# Substitutions in a nanobody modelled against holo-[acyl-carrier-protein] synthase

The target is holo-[acyl-carrier-protein] synthase from Bacteroidota.

Target sequence: MILGIGTDLVETARLARRLDDRQFLETVFTSAEIKYCLSKGHPEQHLAARFAAKEAYMKALGTGWSKHADFKEIEVQNSPEGGPLIVLSGATKRYFDKSELKDIFVSLSHTSQHAVAYIIITK

Starting nanobody, numbered sequentially rather than by an antibody scheme: EVQLVESGGGVVQPGGSLRLSCAASGFTFSNYLMYWYRQAAGIERELIAAIGFLGSAKYVDSVKGRFTISRDNSENTMYLQMNSLRAEDTGLYYCARPSKNGLASGPPEAMASWGQGTLVTVSS

Here is the predicted structure of the unmutated complex.
């Protein structure tokens, strides 16, 4: 059963303006995400997609703001099969598990100007 | 030290408008998500709106379409434009900063700093 669906669209230029703001990057992204994205030819596109994924996750949880979600605790990883997946940690994971939610599905896409993420959470 | 100072509250008739401000100091404002809460008499504080790092706004259903949250990082100030005010909007309005930079949502206990509040009274 689908709990919720979330989408988010992010202008890559907004991340481009923050590429040298290390405090911002470390607040929003894990070390692994930063390392991966900065290794790409256009890091702002990959960072924007991950930012969009974190926002889309929160939208998929629904409108209740008492639901715990921390940007750094919502990590976008690459599966061995090559697609993106969401890994939760910390209090964000504890909230997800306590709520008896089941799976998180994610799809990412980007152009030079925009990145989009779609999240489906099941229960 | 971290300070949050709300202003702009007052008495207004139903259907009226008010604009609240939250002046922030003592931290890097642009690196925090920021929140508006309100508290009616005899009720716990409730989250009403939040604004993200890139200016994305989120609202509870009861204020969606009537309230607009915004921020000006160059002035270290967050705003809440309240239109089409109703009697049930009466209460003390607080701005809040989370305990962690990256906390996007959580209960009121997850907030580390609060302002003193500004009173909004909607009465005919």
């Amino acid at each position: 059963m689908i709990l919720g669906i979330g989408t988010d669209l992010v202008e890559t230029a907004r991340l481009a303006r923050r590429l040298d703001d290390r405090q911002f990057l470390e607040t929003v992204f894990t070390s692994a995400e930063i390392k991966y994205c900065l290794s790409k030819g256009h890091p702002e596109q990959h960072l924007a997609a991950r930012f969009a994924a974190k926002e889309a996750y929160m939208k998929a949880l629904g409108t209740g703001w008492s639901k715990h979600a921390d940007f750094k605790e919502i990590e976008v990883q690459n599966s061995p099969e090559g697609g993106p997946l969401i890994v939760l940690s910390g209090a964000t994971k504890r909230y997800f598990d306590k709520s008896e939610l089941k799976d998180i599905f994610v799809s990412l896409s980007h152009t030079s100007q925009h990145a989009v993420a779609y999240i489906i959470i099941t229960k | 030290e971290v300070q949050l100072v709300e202003s702009g509250g007052g008495v207004v008739q139903p259907g009226g408008s008010l604009r609240l401000s939250c002046a922030a100091s003592g931290f890097t404002f642009s690196n925090y998500l920021m929140y508006w809460y309100r508290q009616a008499a005899g009720i716990e504080r409730e989250l009403i709106a939040a604004i993200g790092f890139l200016g994305s706004a989120k609202y509870v259903d009861s204020v969606k379409g009537r309230f607009t949250i915004s921020r000006d990082n160059s002035e270290n100030t967050m705003y809440l434009q309240m239109n089409s005010l109703r009697a049930e909007d009466t209460g003390l309005y607080y701005c809040a900063r989370p305990s962690k930079n990256g906390l996007a949502s959580g209960p009121p206990e997850a907030m580390a700093s609060w302002g003193q509040g500004t009173l909004v009274t909607v009465s005919s």

All structures and binding outcomes described here are computed predictions, and none has been measured experimentally.

## L54N/G106Y

Predicted binding is greatly reduced by L54N/G106Y. In the starting binder, L54 of CDR2 rests against target R14 and F51, and G106 of CDR3 shares a backbone hydrogen bond with target W65. The mutant cannot be placed reliably on the target. Asparagine may suit the hydrophobic contact poorly, or tyrosine may crowd a close backbone approach. The starting sequence remains the working design.

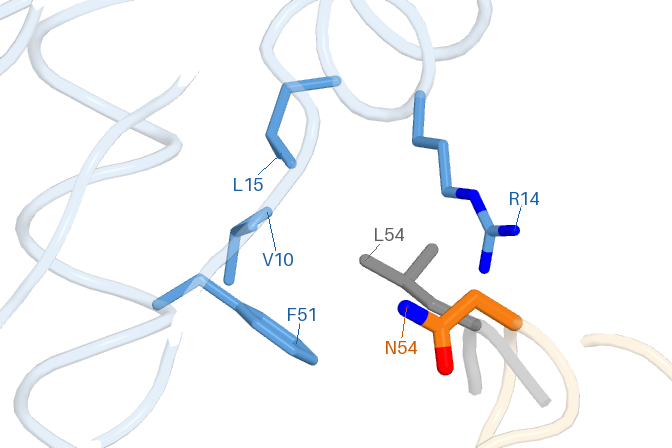
L54N overlaid on the working design's pose, with the old side chain in gray, the new one in orange, and target V10, R14, L15 and F51 in blue. Each close-up shows one of several predicted models, with close polar atoms joined by dashes; only those that persist from model to model count as bonds in the text.

## Y35A/N101L

The Y35A/N101L mutant has much lower predicted affinity and is set aside. Binder Y35, in CDR1, ordinarily lies against target W65, while N101, in CDR3, touches and hydrogen-bonds to target T27. Alanine removes the aromatic surface, and leucine has no side-chain hydrogen-bonding group. Either loss could matter, but no dependable model of the complex shows the new contacts.

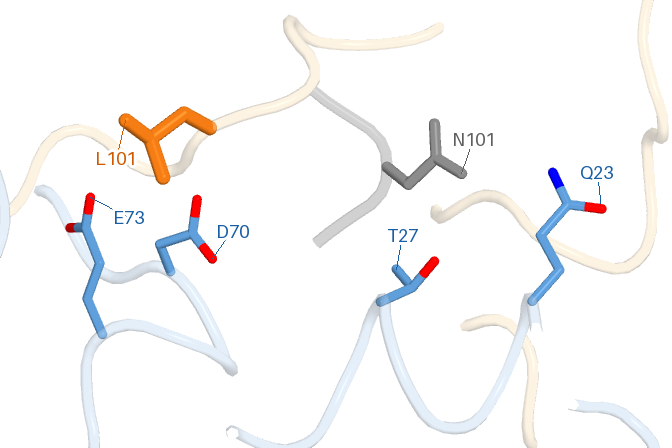
N101L superimposed on the working design's pose, near target Q23, T27, D70 and E73.

## F53Y/Y59W

F53Y/Y59W, in CDR2, is predicted to be neutral and is not retained. Binder F53 sits in a largely hydrophobic patch formed by target F24, T27, V28, F51 and F71, and tyrosine meets the same residues, so its hydroxyl appears to be accommodated. Binder residue 59 only grazes target W65 with either ring, suggesting that the extra surface of tryptophan goes unused.

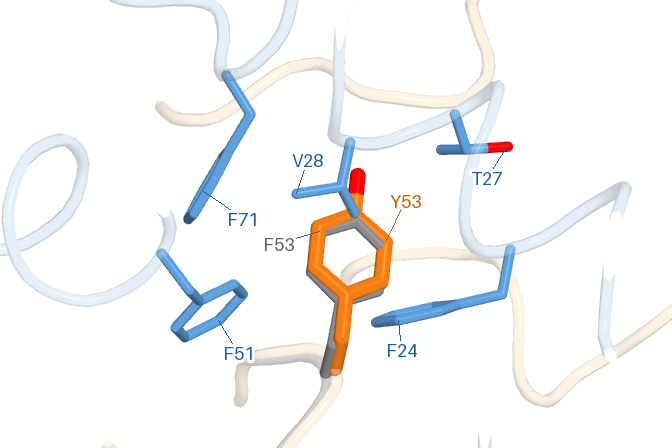
F53Y among target F24, T27, V28, F51 and F71.

## T28Y/N31D

The CDR1 pair T28Y/N31D is predicted to be strongly deleterious. In the working design, which is kept, T28 scarcely reaches target Q23, whereas N31 hydrogen-bonds to target R18 and Q23. Aspartate might seem a good partner for arginine, but it gives up the amide donor and is costly to desolvate. The bulky tyrosine could equally be responsible, and the mutant's binding geometry is uncertain.

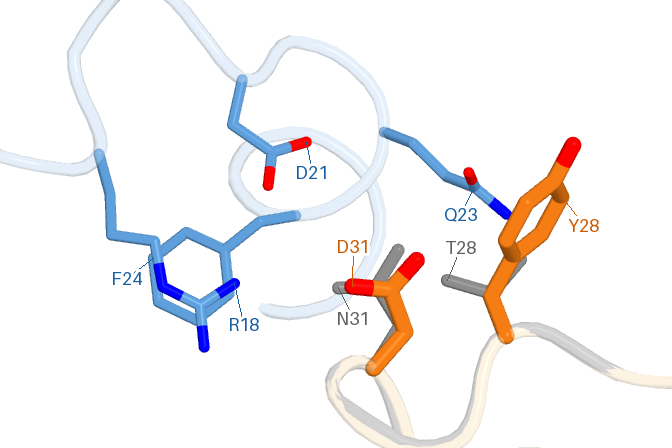
T28Y/N31D laid onto the working design's pose, beside target R18, D21, Q23 and F24.

## K100L/A104P

With K100L/A104P in CDR3, predicted affinity is far lower, and the pair is discarded. Binder K100 normally forms salt bridges with target D70 and E73. Binder A104 nestles against target M58 and F71 and makes a backbone hydrogen bond with target A69. Leucine removes the complementary charge, while proline removes a backbone NH and restricts the loop. Either could explain why no convincing bound arrangement emerges.

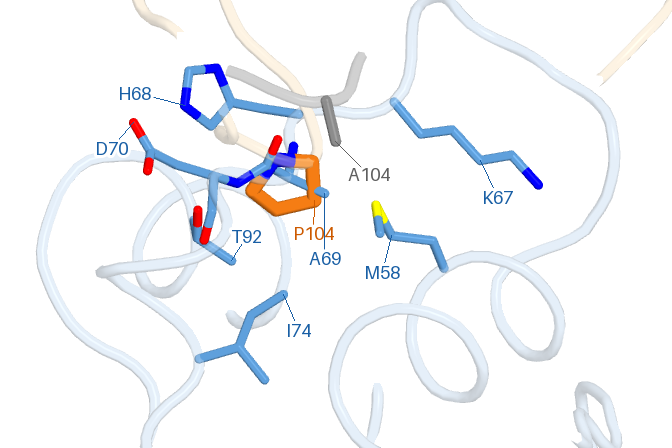
A104P overlaid on the working design's pose, with target residues including M58, H68, A69 and D70.

## L33D/S56K

L33D/S56K is far inferior by the score and is not carried forward. Before substitution, binder L33 in CDR1 contacts target F71, and binder S56 in CDR2 hydrogen-bonds to target E55. The mutant's own contacts cannot be assigned with confidence. A carboxylate is probably unfavorable against the phenyl ring, and lysine, although opposite in charge to E55, may be too long for the space serine occupies.

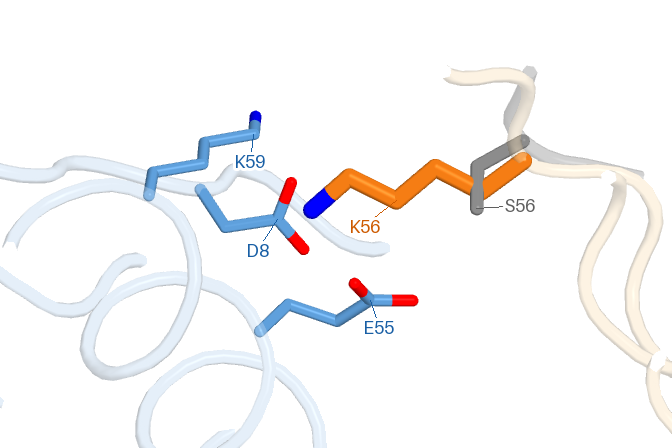
S56K placed on the working design's pose, near target D8, E55 and K59.

## L33I

Predicted binding is essentially unchanged by L33I, so leucine stays. Isoleucine preserves the contact with target F71, consistent with a position that accepts either aliphatic shape. Elsewhere, binder L103 loses its contact with target H68, and binder S105 loses its backbone-to-backbone hydrogen bond with target A69, with no evident net cost.

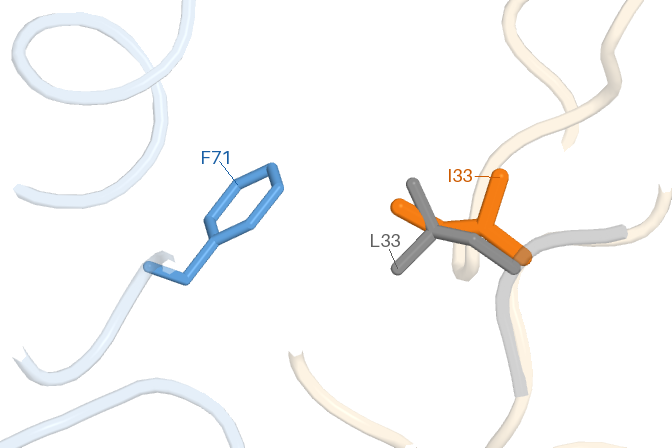
L33I next to target F71.

## N31Q/L103M

The N31Q/L103M mutant has lower predicted affinity than the working design and is dropped. Glutamine keeps the amide with which binder N31 engages target R18 and Q23, but holds it farther from the backbone. In CDR3, a more flexible methionine replaces the leucine lying against target H68. Both substitutions are conservative, yet the modelled complex becomes unreliable, perhaps because reach or shape matters at one of these sites.

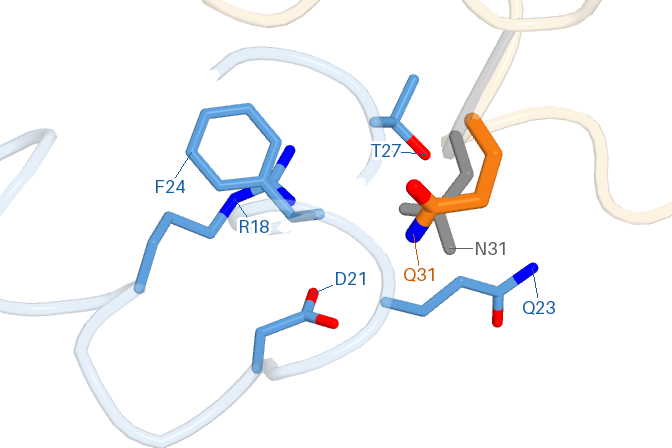
N31Q with target R18, D21, Q23, F24 and T27.

## L54Y

On its own, L54Y is predicted to be deleterious, and the working design stands. Binder L54 fits against target R14 and F51 and hydrogen-bonds to R14 through its backbone. Tyrosine could in principle keep that bond, but the mutant has no well-defined placement. Its longer, rigid ring probably fits this helical surface less well than leucine does.

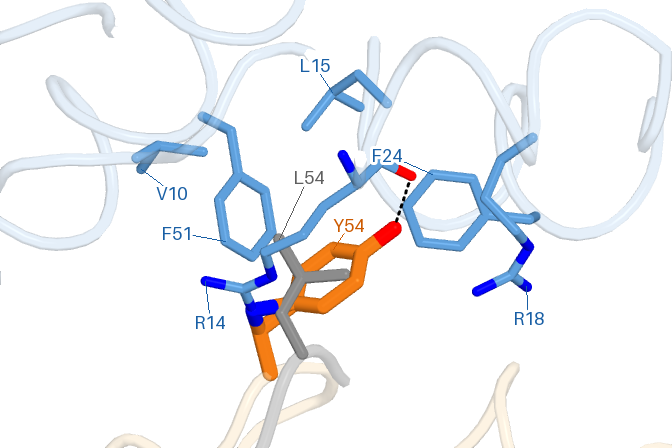
L54Y among target V10, R14, L15, R18, F24 and F51.

## S105D

S105D leaves predicted binding about the same and is not adopted. Binder S105, in CDR3, hydrogen-bonds to the backbone of target K67 and A69. Aspartate instead bonds to the backbone of target S66 and K67 and leans on W65 and S66. Meanwhile, binder K58 loses its salt bridge to target E55, and binder L103 and A104 part from target H68 and F71, respectively. Gains and losses may roughly cancel.

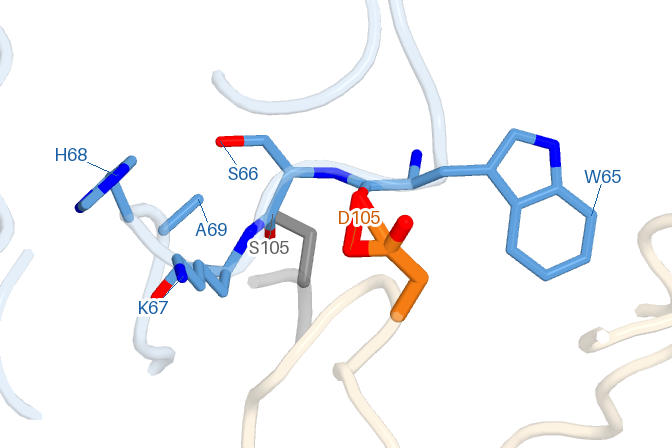
S105D alongside target W65, S66, K67, H68 and A69.

## N31L/F53L

Predicted binding is improved by N31L/F53L, which becomes the working design. Binder residue 31 exchanges its hydrogen bonds to target R18 and Q23 for packing against Q23 and F24. Binder L53 retains only target F24 from the broad patch that phenylalanine covered. Binder L54 now also reaches F24, while the salt bridge between binder K58 and target E55 disappears.

Leucines from CDR1 and CDR2 thus gather around one target phenylalanine. Burying that ring may outweigh the lost polar interactions, which must compete with water, although neither substitution can be credited separately.

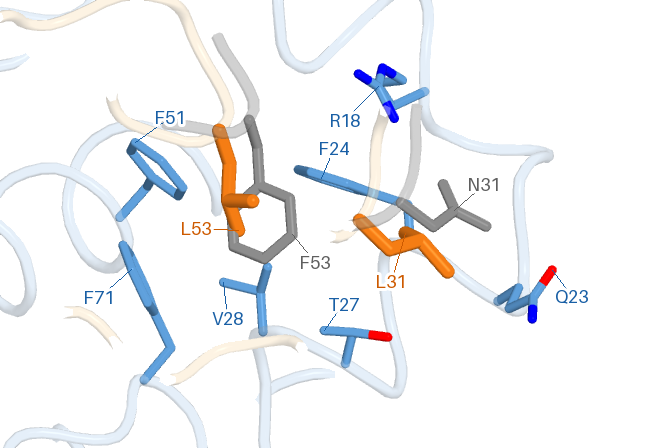
N31L/F53L with target R18, Q23, F24, T27, V28, F51 and F71.

## L54Y/G102I

Relative to the new working design, L54Y/G102I has much lower predicted affinity and is rejected. Binder L54 now lies against target R14, F24 and F51, and G102 in CDR3 pairs its backbone with that of target F71. The mutant gives no trustworthy complex. Tyrosine was already unfavorable in the earlier background, and a β-branched isoleucine may additionally obstruct the backbone pairing.

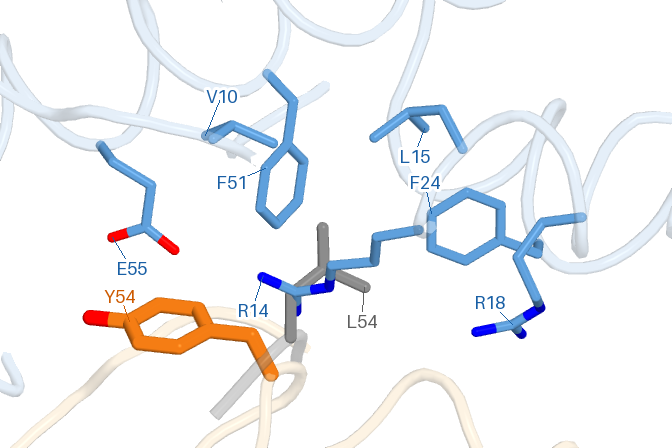
L54Y near target V10, R14, L15, R18, F24, F51 and E55.

## L54G

The single substitution L54G sharply reduces predicted binding, so leucine is kept. Glycine removes the side chain that meets target R14, F24 and F51, and may loosen the backbone that hydrogen-bonds to R14. The binder's position becomes uncertain. Taken with the tyrosine and asparagine mutants, this suggests a need for a medium-sized hydrophobic residue, although asparagine is seen only in a pair.

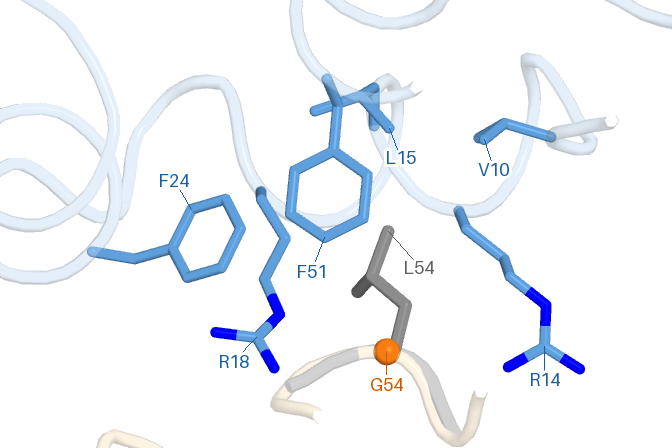
L54G superimposed on the working design's pose, among target V10, R14, L15, R18, F24 and F51.

## K100N

K100N is inferior by the score and is not taken forward. In the current working design, binder K100 forms a salt bridge with target D70, which the shorter, neutral asparagine hardly reaches. Contacts with target W65 also lapse, including those from binder framework residue L47 and CDR2 residue A50. The charge pair may therefore help to seat the wider interface as well as supplying local attraction.

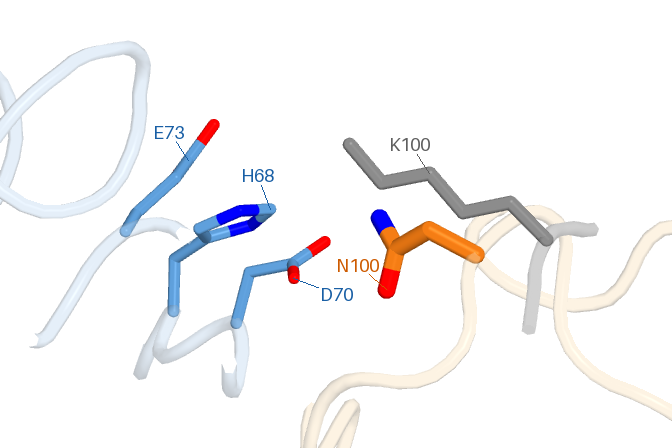
K100N beside target H68, D70 and E73.

## S105G

Predicted affinity is higher with S105G, and the substitution joins the working design. Beforehand, binder S105 touches target W65 and hydrogen-bonds to the backbone of target K67. Glycine only brushes K67, and binder A104 loses its contact with target F71, so the contacts do not explain the gain. Glycine may allow CDR3 a backbone conformation less accessible to serine or aspartate.

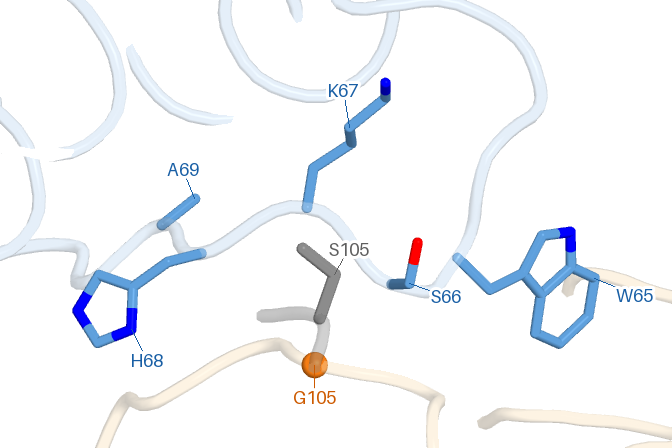
S105G with target W65, S66, K67, H68 and A69.

## K58Q/N101P

K58Q/N101P is predicted to be beneficial, and both substitutions are carried forward. Binder K58, in CDR2, has no persistent partner at this stage, whereas glutamine settles against target K59 and W65. Removing a positive charge beside a target lysine may ease that approach. In CDR3, P101 retains little of asparagine's contact with target T27, but binder A104 gains packing against target A69. Proline might favor the loop's bound shape, though the two contributions cannot be separated.

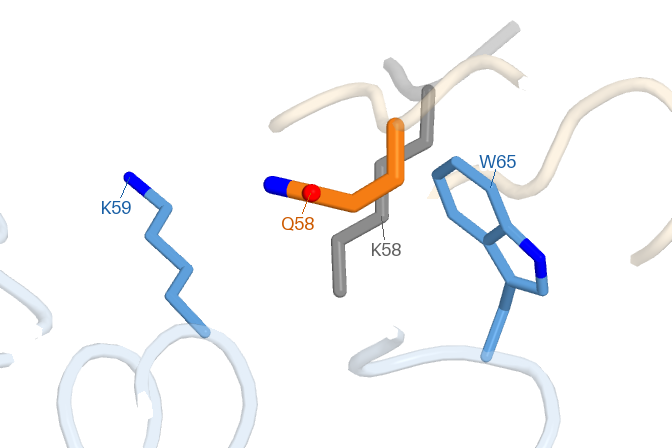
K58Q next to target K59 and W65.

## K100Y/P101Y

For K100Y/P101Y, predicted binding is greatly reduced, leaving the working design as it is. The substitutions remove the binder lysine that pairs with target D70 and the proline that skims target T27, and no reliable binding mode is found. Loss of the charge is a plausible contributor given K100N, and adjacent aromatic rings may also crowd or reshape CDR3.

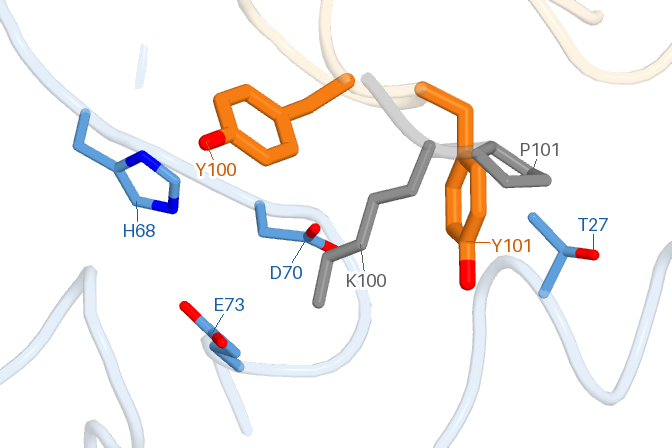
K100Y/P101Y near target T27, H68, D70 and E73.

## N31L/F53L/K58Q/N101P/S105G

The best design of the series carries N31L/F53L/K58Q/N101P/S105G. Its predicted affinity is far higher than that of the starting nanobody, and its interface is modelled with confidence.

Final sequence: EVQLVESGGGVVQPGGSLRLSCAASGFTFSLYLMYWYRQAAGIERELIAAIGLLGSAQYVDSVKGRFTISRDNSENTMYLQMNSLRAEDTGLYYCARPSKPGLAGGPPEAMASWGQGTLVTVSS

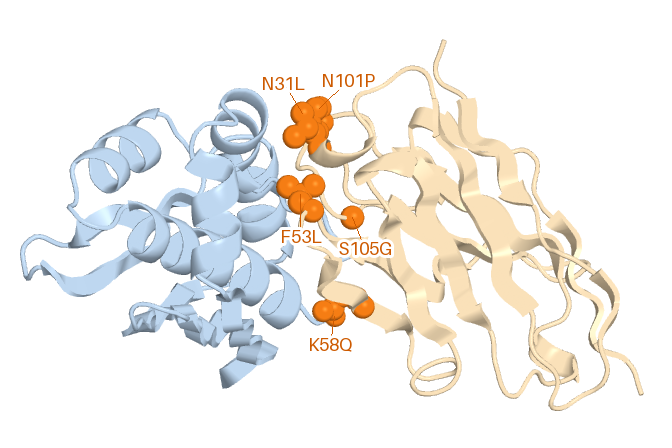
The whole final complex, with the target in pale blue, the binder in pale orange, and the side chains that differ from the start as orange spheres.

## What the predictions favor against this target

On the target's helical surface, the predictions favor medium-sized aliphatic side chains. In the final complex, binder L31 and L54 share target F24, L54 also covers target R14 and F51, and binder L33 and L53 meet target F71. The evidence is clearest at binder position 54, where both glycine and tyrosine lower predicted affinity, whereas position 33 tolerates isoleucine.

Along the target segment from W65 to F71, the models favor small CDR3 residues that allow backbone pairing. Binder G102, A104, G105 and G106 hydrogen-bond to target F71, A69, W65 and S66, respectively. Target W65 is also surrounded by binder Y35, L47, A50 and Q58. Among polar contacts, the predictions support a positive side chain at binder position 100, facing target D70, and the best design keeps the small hydroxyl of S56 facing target E55.

The substitutions to avoid, by these predictions, are chiefly those that remove or greatly enlarge the side chain at binder position 54 or neutralize position 100. Bulk at binder positions 102 or 106, proline at 104, aspartate at 31 or 33, lysine at 56 and loss of the ring at 35 also warrant caution, although each is seen only alongside a second substitution.